Interviewer: The surface this antibody Fv covers is a patch of helices and connecting loops on an acyl carrier protein from Pseudonocardiaceae.

The target sequence is: MTDETLTSWLLRTVSSYLDVPEAGIDPAVRLQALGLDSAHAMALCVDIEERWGVLVDPALVWDHPTINAIRKYLEGQLAAT

The starting design is: VH: QVQLQESGPGLVKPSETLSLTCTVSGFSVSDHFWHWVRQAPGKGLEWLGVILDNLFEHYNTPFTSRLTISVDTSKNQFSLKLSSVTAADTAVYYCARSLYGAFDHWGQGTLVTVSS VL: EIVLTQSPDFQSVTPKEKVTITCRASQSVPNYLHWYQQKPDQSPKLLIKHASTLESGIPSRFSGSGSGTDFTLTINSLEAEDAATYYCQQSKDEPFTFGQGTKLEIK

Co-folded model of the target and the binder:
């Protein structure tokens, strides 16, 4: 386990799903438009719970459709604990 | 409209720290990837590093020990600090935004000279 | 790191002619290749993104092609204002890298 932030982890994880570099992702664009499919969205929710201990609804990507929305939501959740 | 503007001292002494600020207008600095790129006189472009909101920072390998990039959301700025400078760090320094890995917005550039 | 090699380094050209500049990557960069124009004492300006997509506001005489390792920037019917140095840049892997540049001059 590194001292990686959730934001950095999220970018690395989505980069792996989509096979694109982290800084080549547009954090303001809907993940579906970047090519994230439903299997990736489900895997992301599982991976977030396992790695960060944050319980996330399967609707996470629906409710927070961009990297910016997800990271700000989850970073806020972590800061509250 | 959308603008990036570099600022900071144009002359830095060897062994000291080069410090630059990029002021961003038209975008929230916390929402995009921001980069520093430099160009030594008569030379090509060199990527230095990238930041997203002080929570994701990657630096080009030669600079990992002496380069820090940071974001100040309250001023809508991001900055560069490069420590232990030498004459080899003399260059025009650009701030830039990337979109899908392409640099679509650039500052005007600022020349920094490292000299006694 | 991925090395980008441009050709030619320098070219003197006549207005209204077609100009071709190439960029070769040391390893595959699918379409993560972008082209910039830099005039003297100015910052770079994005022309072409992702090998072939023209950036908004760029004249249609500029076009890009290629994928993988071999890329081409084309200027159809060169204009005097196109005198500049042109760079390719890859965003497939960090560190992001640039080609060494191609300087175009007008005869």
């Amino acid at each position: 386990m590194t001292d990686e932030t959730l934001t950095s982890w999220l970018l690395r994880t989505v980069s792996s799903y989509l096979d694109v570099p982290e800084a080549g992702i547009d954090p303001a664009v809907r993940l579906q438009a970047l090519g994230l499919d439903s299997a990736h969205a489900m895997a992301l929710c599982v991976d977030i719970e396992e790695r960060w201990g944050v319980l996330v609804d399967p609707a996470l990507v629906w409710d927070h459709p961009t990297i910016n929305a997800i990271r700000k939501y989850l970073e806020g959740q972590l800061a509250a604990t | 409209q959308v603008q990036l503007q570099e600022s900071g001292p144009g002359l830095v002494k060897p062994s000291e720290t080069l410090s630059l600020t990029c002021t961003v207008s038209g975008f929230s600095v916390s929402d995009h990837f921001w980069h520093w790129v430099r160009q030594a006189p008569g030379k090509g472009l060199e990527w230095l590093g990238v930041i997203l909101d002080n929570l994701f920072e990657h630096y080009n390998t030669p600079f990992t020990s002496r380069l820090t990039i940071s974001v100040d959301t309250s001023k809508n700025q991001f900055s560069l600090k490069l420590s232990s400078v030498t004459a080899a760090d003399t260059a025009v320094y650009y701030c830039a935004r990337s979109l899908y890995g392409a640099f679509d917005h650039w500052g005007q550039g600022t020349l920094v000279t490292v000299s006694s | 790191e991925i090395v980008l090699t441009q050709s030619p380094d320098f070219q003197s050209v006549t207005p209204k002619e077609k100009v071709t500049i190439t960029c070769r990557a040391s390893q595959s960069v699918p379409n993560y290749l972008h082209w910039y124009q830099q005039k003297p004492d100015q910052s770079p300006k994005l022309l072409i993104k992702h090998a072939s997509t023209l950036e908004s506001g760029i004249p249609s005489r500029f076009s890009g092609s290629g994928s993988g390792t071999d890329f081409t920037l084309t200027i159809n019917s060169l204009e005097a204002e196109d005198a500049a140095t042109y760079y390719c840049q890859q965003s497939k892997d960090e560190p992001f890298t640039f080609g060494q540049g191609t300087k175009l001059e007008i005869k």

How do the two meet?

Designer: The structures and binding effects are all evaluated by computer, not measured. Numbering runs sequentially along each chain, without an antibody scheme, and binder residues carry a VH or VL label.

On one side of the patch, VH D31 and VH D53 form salt bridges with target K72 and R71, respectively. VH L55 lies against target T5, T7 and E75, and VH F56 against target S8, L11 and E22. VH F33 covers target L11, A23 and P27, CDR-H3 rests on target D26 and L34, and VL reaches target V20 and A23.

Interviewer: What happens to binding with VH D31I + VH F33L?

Designer: Predicted binding decreases sharply. In CDR-H1, the aspartate pairs with target K72 and makes a backbone hydrogen bond to target N68, while the phenylalanine covers nonpolar surface. Isoleucine removes the charge and leucine shrinks the cover. The design cannot be placed reliably on the target, and this pair alone cannot tell us which substitution is responsible.

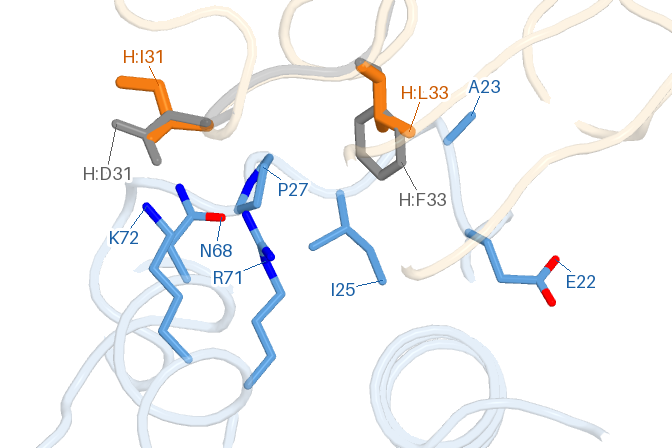
VH D31I + VH F33L laid onto the earlier pose, with old side chains in gray, new ones in orange and target residues, including A23, P27, N68 and K72, in blue. In every panel, a dashed line is a polar contact in that particular model; a bond that most other predictions lack is treated as absent in the text.

Interviewer: Does VH L55P make the starting design a better or a worse binder?

Designer: A far worse one, by prediction. This CDR-H2 leucine packs against the target and makes a backbone hydrogen bond to target T5. Proline restricts the backbone and lacks an amide hydrogen, so it may disturb that arrangement, though there is no dependable pose to confirm it.

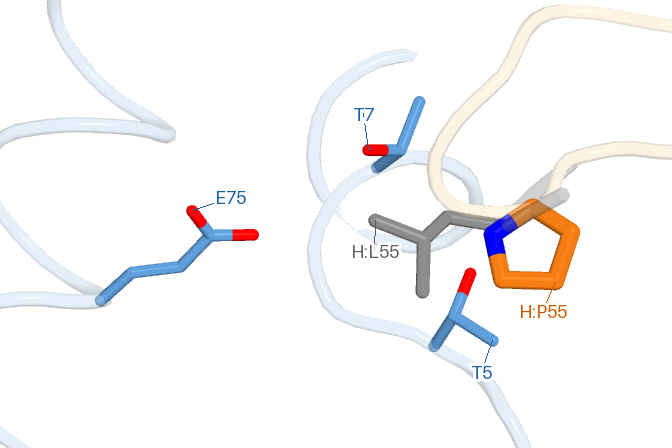
VH L55P beside target T5, T7 and E75.

Interviewer: Does VH L55W + VH Y100D raise, lower or preserve binding?

Designer: It lowers modelled binding greatly, leaving the pose uncertain. A bulky ring replaces the leucine beside target T5 and T7. In CDR-H3, the tyrosine lying on target D26 and L34 becomes an acid that D26 might repel. Either could contribute.

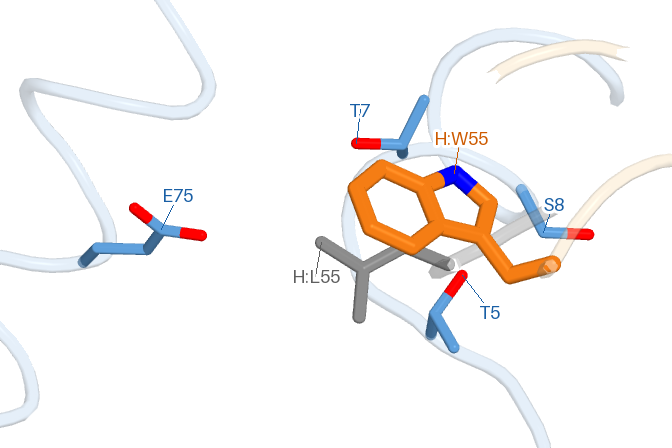
VH L55W beside target T5, T7, S8 and E75.

Interviewer: And what happens with VH L55W + VH L99G?

Designer: Computed binding again decreases steeply, with no trustworthy pose. Glycine removes the CDR-H3 side chain resting on target D26 and could loosen the loop. The tryptophan is shared with the previous design, which makes it a suspect without isolating it.

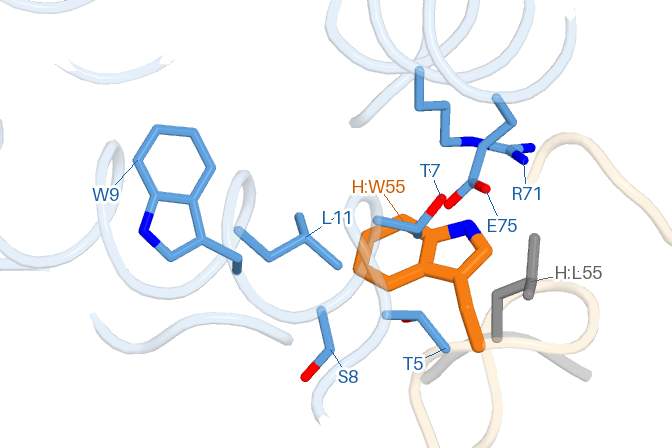
VH L55W laid onto the earlier pose, near target T5, T7, R71 and E75.

Interviewer: Is the binder better or worse with VH L55Y?

Designer: It is predicted to be much worse. Tyrosine is longer and more rigid than leucine, and may not fit where leucine nestles against target T5 and T7. That is an inference, since the new contacts are unresolved.

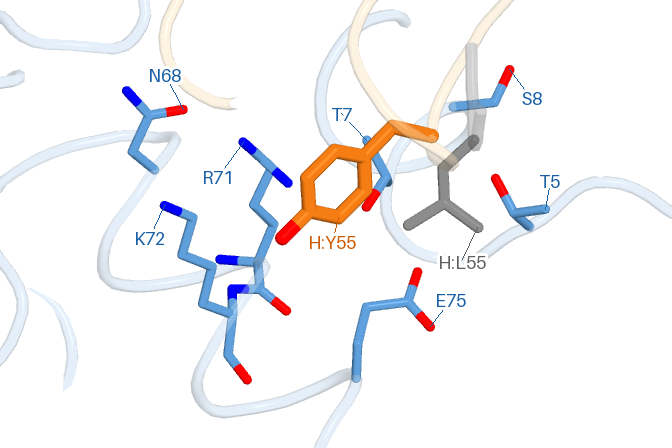
VH L55Y laid onto the earlier pose, near target T5, T7, K72 and E75.

Interviewer: Does VH L55W by itself raise, lower or preserve binding?

Designer: It lowers predicted binding severely, and no credible pose replaces the leucine's fit against target T5, T7 and E75. Tryptophan alone is therefore enough for a loss like those of the pairs containing it, so they say little about VH Y100D or VH L99G. The start remains the best design so far.

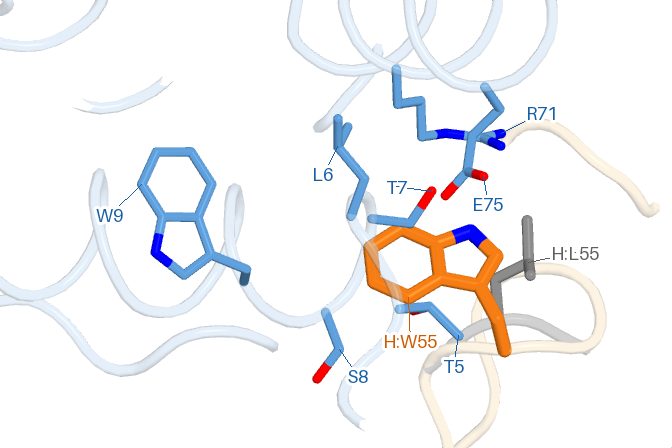
VH L55W laid onto the earlier pose, near target T5, T7, W9 and E75.

Interviewer: What happens to binding with VH Y100N?

Designer: Predicted binding increases. The tyrosine's packing against target D26 and L34 gives way to a hydrogen bond from asparagine to the D26 backbone. A short, neutral amide seems to suit this loop better than a broad ring. The substitution is carried forward in the best design so far.

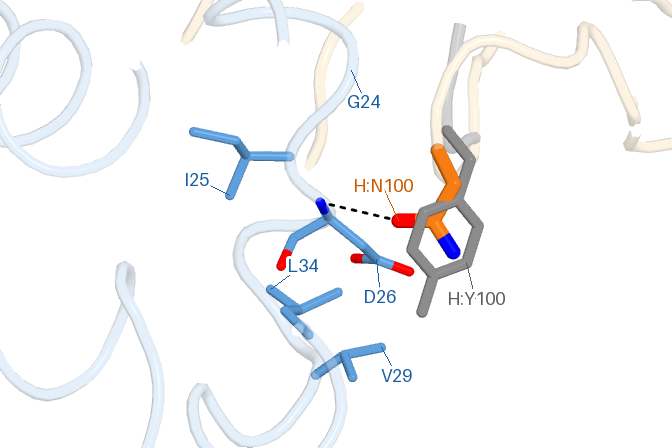
VH Y100N beside target I25, D26 and L34.

Interviewer: On that background, does VH L55H give a better or a worse binder?

Designer: A far worse binder is expected. The leucine still lies on target T5 and T7 with its backbone hydrogen bond, whereas the histidine design has no reliable placement. Even a smaller aromatic ring fails here, which suggests that leucine's branched aliphatic shape matters.

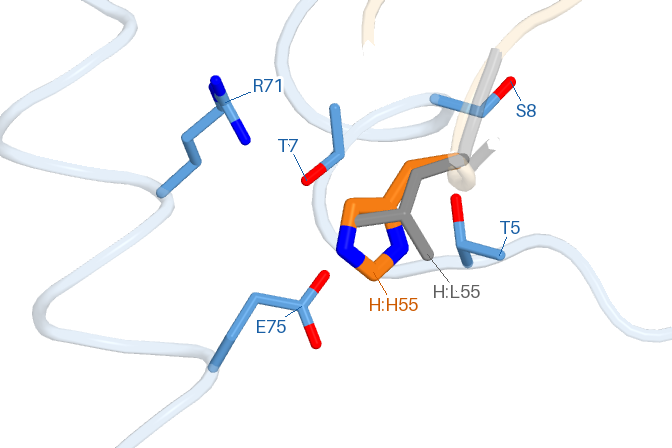
VH L55H laid onto the earlier pose, near target T5, T7 and S8.

Interviewer: Does VH H58N raise, lower or preserve binding?

Designer: It lowers computed binding a great deal. This CDR-H2 histidine only grazes target E22, and the asparagine design yields no convincing pose. So faint a contact does not explain the loss.

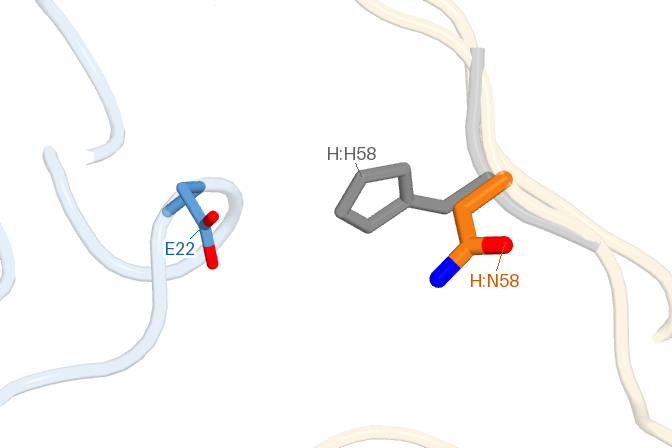
VH H58N laid onto the earlier pose, near target E22.

Interviewer: What happens with VH L99S?

Designer: Modelled binding increases greatly. Leucine presses a nonpolar side chain against the acidic target D26, while serine hydrogen-bonds to it, plausibly a better chemical match. Elsewhere, VH F33 gains contact with target I25, and VL K92 gains a salt bridge to target D19 and a hydrogen bond to its backbone. The best design so far now carries VH L99S + VH Y100N.

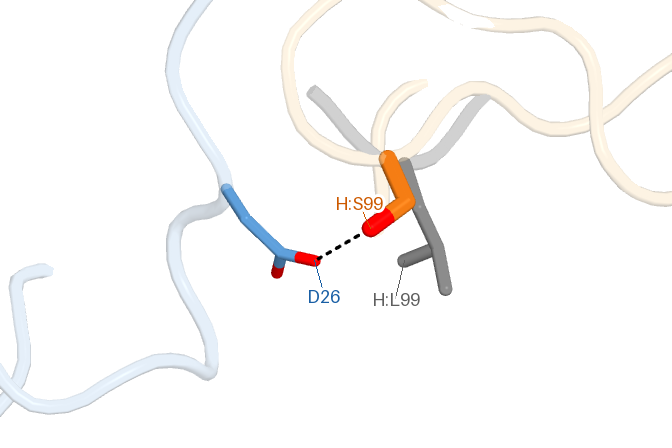
VH L99S beside target D26.

Interviewer: Does adding VH H32Y make it better or worse?

Designer: Neither; predicted binding stays comparable. The CDR-H1 histidine brushes target D26, P27 and A28, and tyrosine settles against A28. That closer contact brings no evident benefit, and the substitution is not kept.

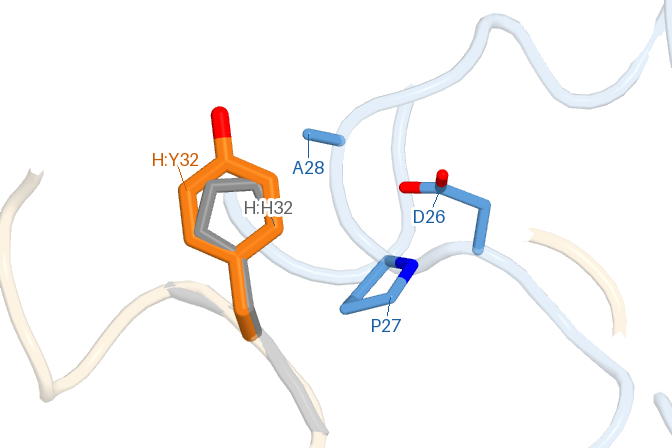
VH H32Y beside target D26, P27 and A28.

Interviewer: Does VH L52F raise, lower or preserve binding?

Designer: It lowers predicted binding sharply. The CDR-H2 leucine contacts target P27 and R71, and phenylalanine reaches target T7 and L11 as well. However, VH L55 loses its backbone hydrogen bond to target T5, and VH F56 loses contact with target S8. The larger ring appears to gain its contacts by displacing its neighbours.

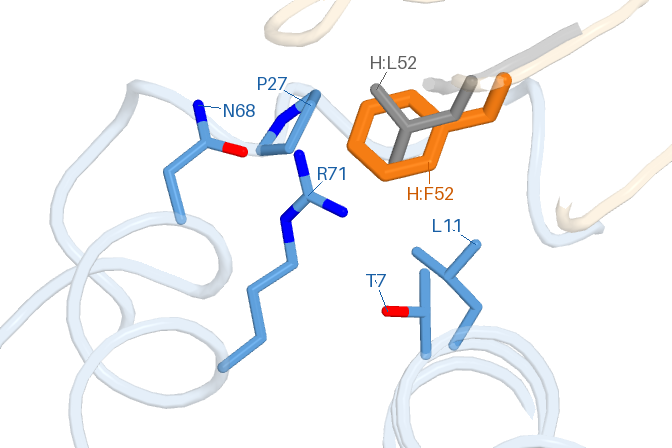
VH L52F among target T7, L11, P27 and R71.

Interviewer: What happens to binding with VL F96Q?

Designer: It is expected to decrease. This CDR-L3 phenylalanine lies against target P21 and A23, nonpolar residues that probably suit a ring better than an amide. Glutamine hardly reaches A23. VH F33 also loses contact with target E22 and I25, and VL K92 loses its hydrogen bond to the target D19 backbone.

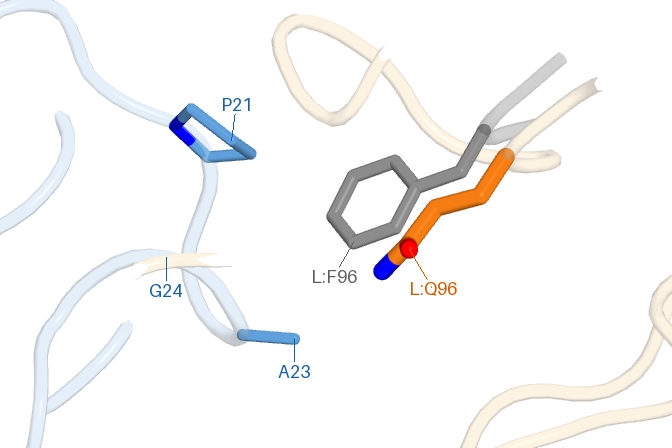
VL F96Q beside target P21, A23 and G24.

Interviewer: Is the binder better or worse with VH F33W?

Designer: Far worse, as modelled. Phenylalanine is by now surrounded by target L11, E22, A23, I25 and P27. Tryptophan may be too large for that space, although its position cannot be established.

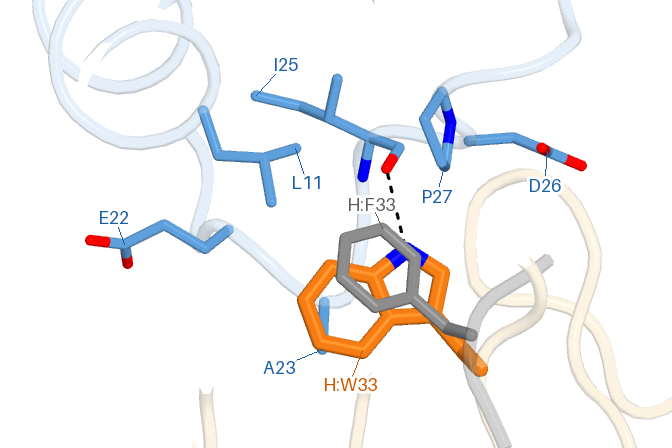
VH F33W among target L11, E22, A23, I25 and P27.

Interviewer: Does VH F33Q raise, lower or preserve binding?

Designer: It roughly preserves predicted binding. Glutamine stays against target A23 and P27, gives up L11, and hydrogen-bonds to the backbone of target E22 and I25. Nearby changes run both ways: VH L52 gains target T7, for example, while VH V50 loses target A23. Polar bonds may compensate for lost packing, but the best design so far keeps phenylalanine.

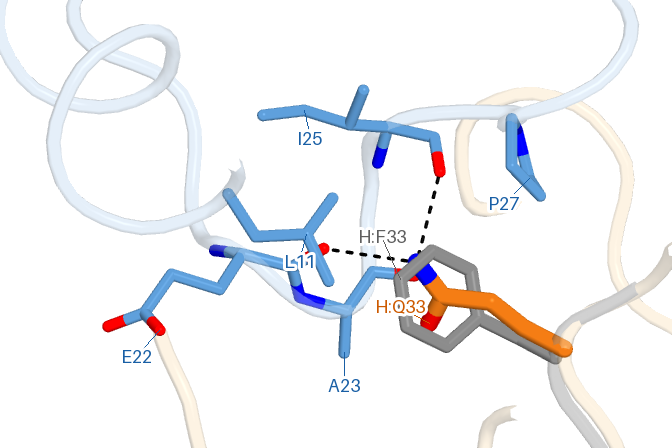
VH F33Q among target E22, A23, I25 and P27.

Interviewer: What happens with VH N100H?

Designer: Computed binding decreases. Histidine rests on target D26 and V29 but lacks asparagine's hydrogen bond to the D26 backbone. VL K92 also loses its bonds to target D19, and VH F33 its contact with target I25. As with tyrosine, ring packing seems a poor exchange for that hydrogen bond, so asparagine stays.

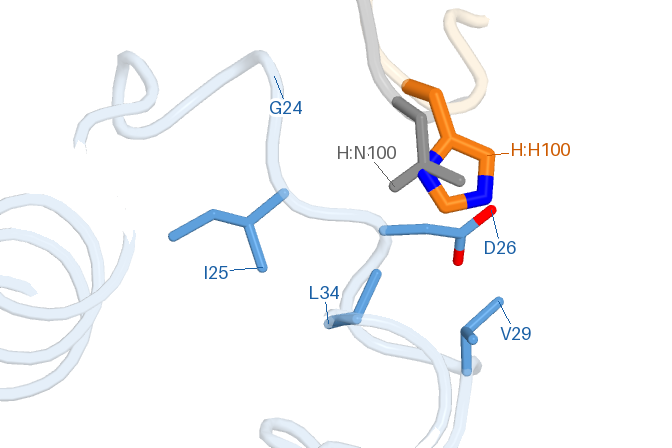
VH N100H beside target D26, V29 and L34.

Interviewer: Does VH F33L + VL Y32M give a better or a worse binder?

Designer: A better one, by prediction. Leucine keeps target A23 and P27 while giving up L11, E22 and I25. In CDR-L1, tyrosine lies on target V20, whereas methionine only skims target D19 and V20. VL E94 gains packing against target A23 and a hydrogen bond to its backbone, and VH L52 reaches target T7. Against that, VH V50 loses target A23 and VL K92 loses its bonds to target D19. The interface may be settling more favorably, but neither substitution can take the credit alone. Both are kept.

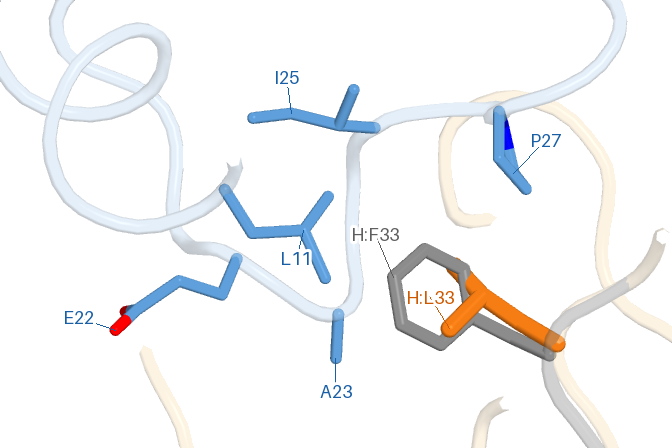
VH F33L among target L11, A23, I25 and P27.

Interviewer: Which design is best overall?

Designer: The one carrying VH F33L + VH L99S + VH Y100N + VL Y32M. It is predicted to bind far better than the start, and its interface is modelled with confidence.

Its sequence is: VH: QVQLQESGPGLVKPSETLSLTCTVSGFSVSDHLWHWVRQAPGKGLEWLGVILDNLFEHYNTPFTSRLTISVDTSKNQFSLKLSSVTAADTAVYYCARSSNGAFDHWGQGTLVTVSS VL: EIVLTQSPDFQSVTPKEKVTITCRASQSVPNMLHWYQQKPDQSPKLLIKHASTLESGIPSRFSGSGSGTDFTLTINSLEAEDAATYYCQQSKDEPFTFGQGTKLEIK

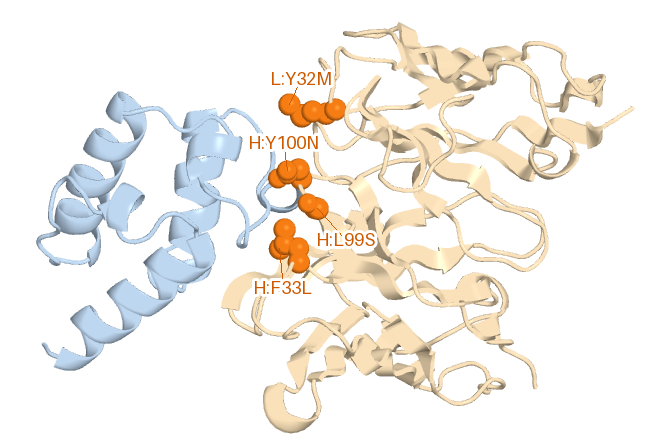
The whole final complex, with the target in pale blue, the binder in pale orange and the side chains that differ from the start as orange spheres.

Interviewer: What does this target want from a binder?

Designer: Around target D26, the predictions favor small, neutral hydrogen-bonding side chains: serine over leucine at VH 99, and asparagine over tyrosine or histidine at VH 100. Around target T5, T7 and P27, they favor leucines at VH 55 and VH 52. Target A23 is best served by keeping the phenylalanine at VL 96. VH 33 accepts phenylalanine or glutamine against target A23 and P27, and leucine too when paired with VL Y32M.

The best design also retains the acidic VH D31 and VH D53 opposite target K72 and R71, and the aromatic VH F56 against target S8, L11 and E22, though no design tests these individually.

The predictions argue against proline or aromatic rings at VH 55, phenylalanine at VH 52, tryptophan at VH 33 and glutamine at VL 96. They also favor keeping VH H58, even where its contact looks slight. Extra packing is not enough here: the favored side chains match the local chemistry and leave CDR-H2 seated against target T5 and T7.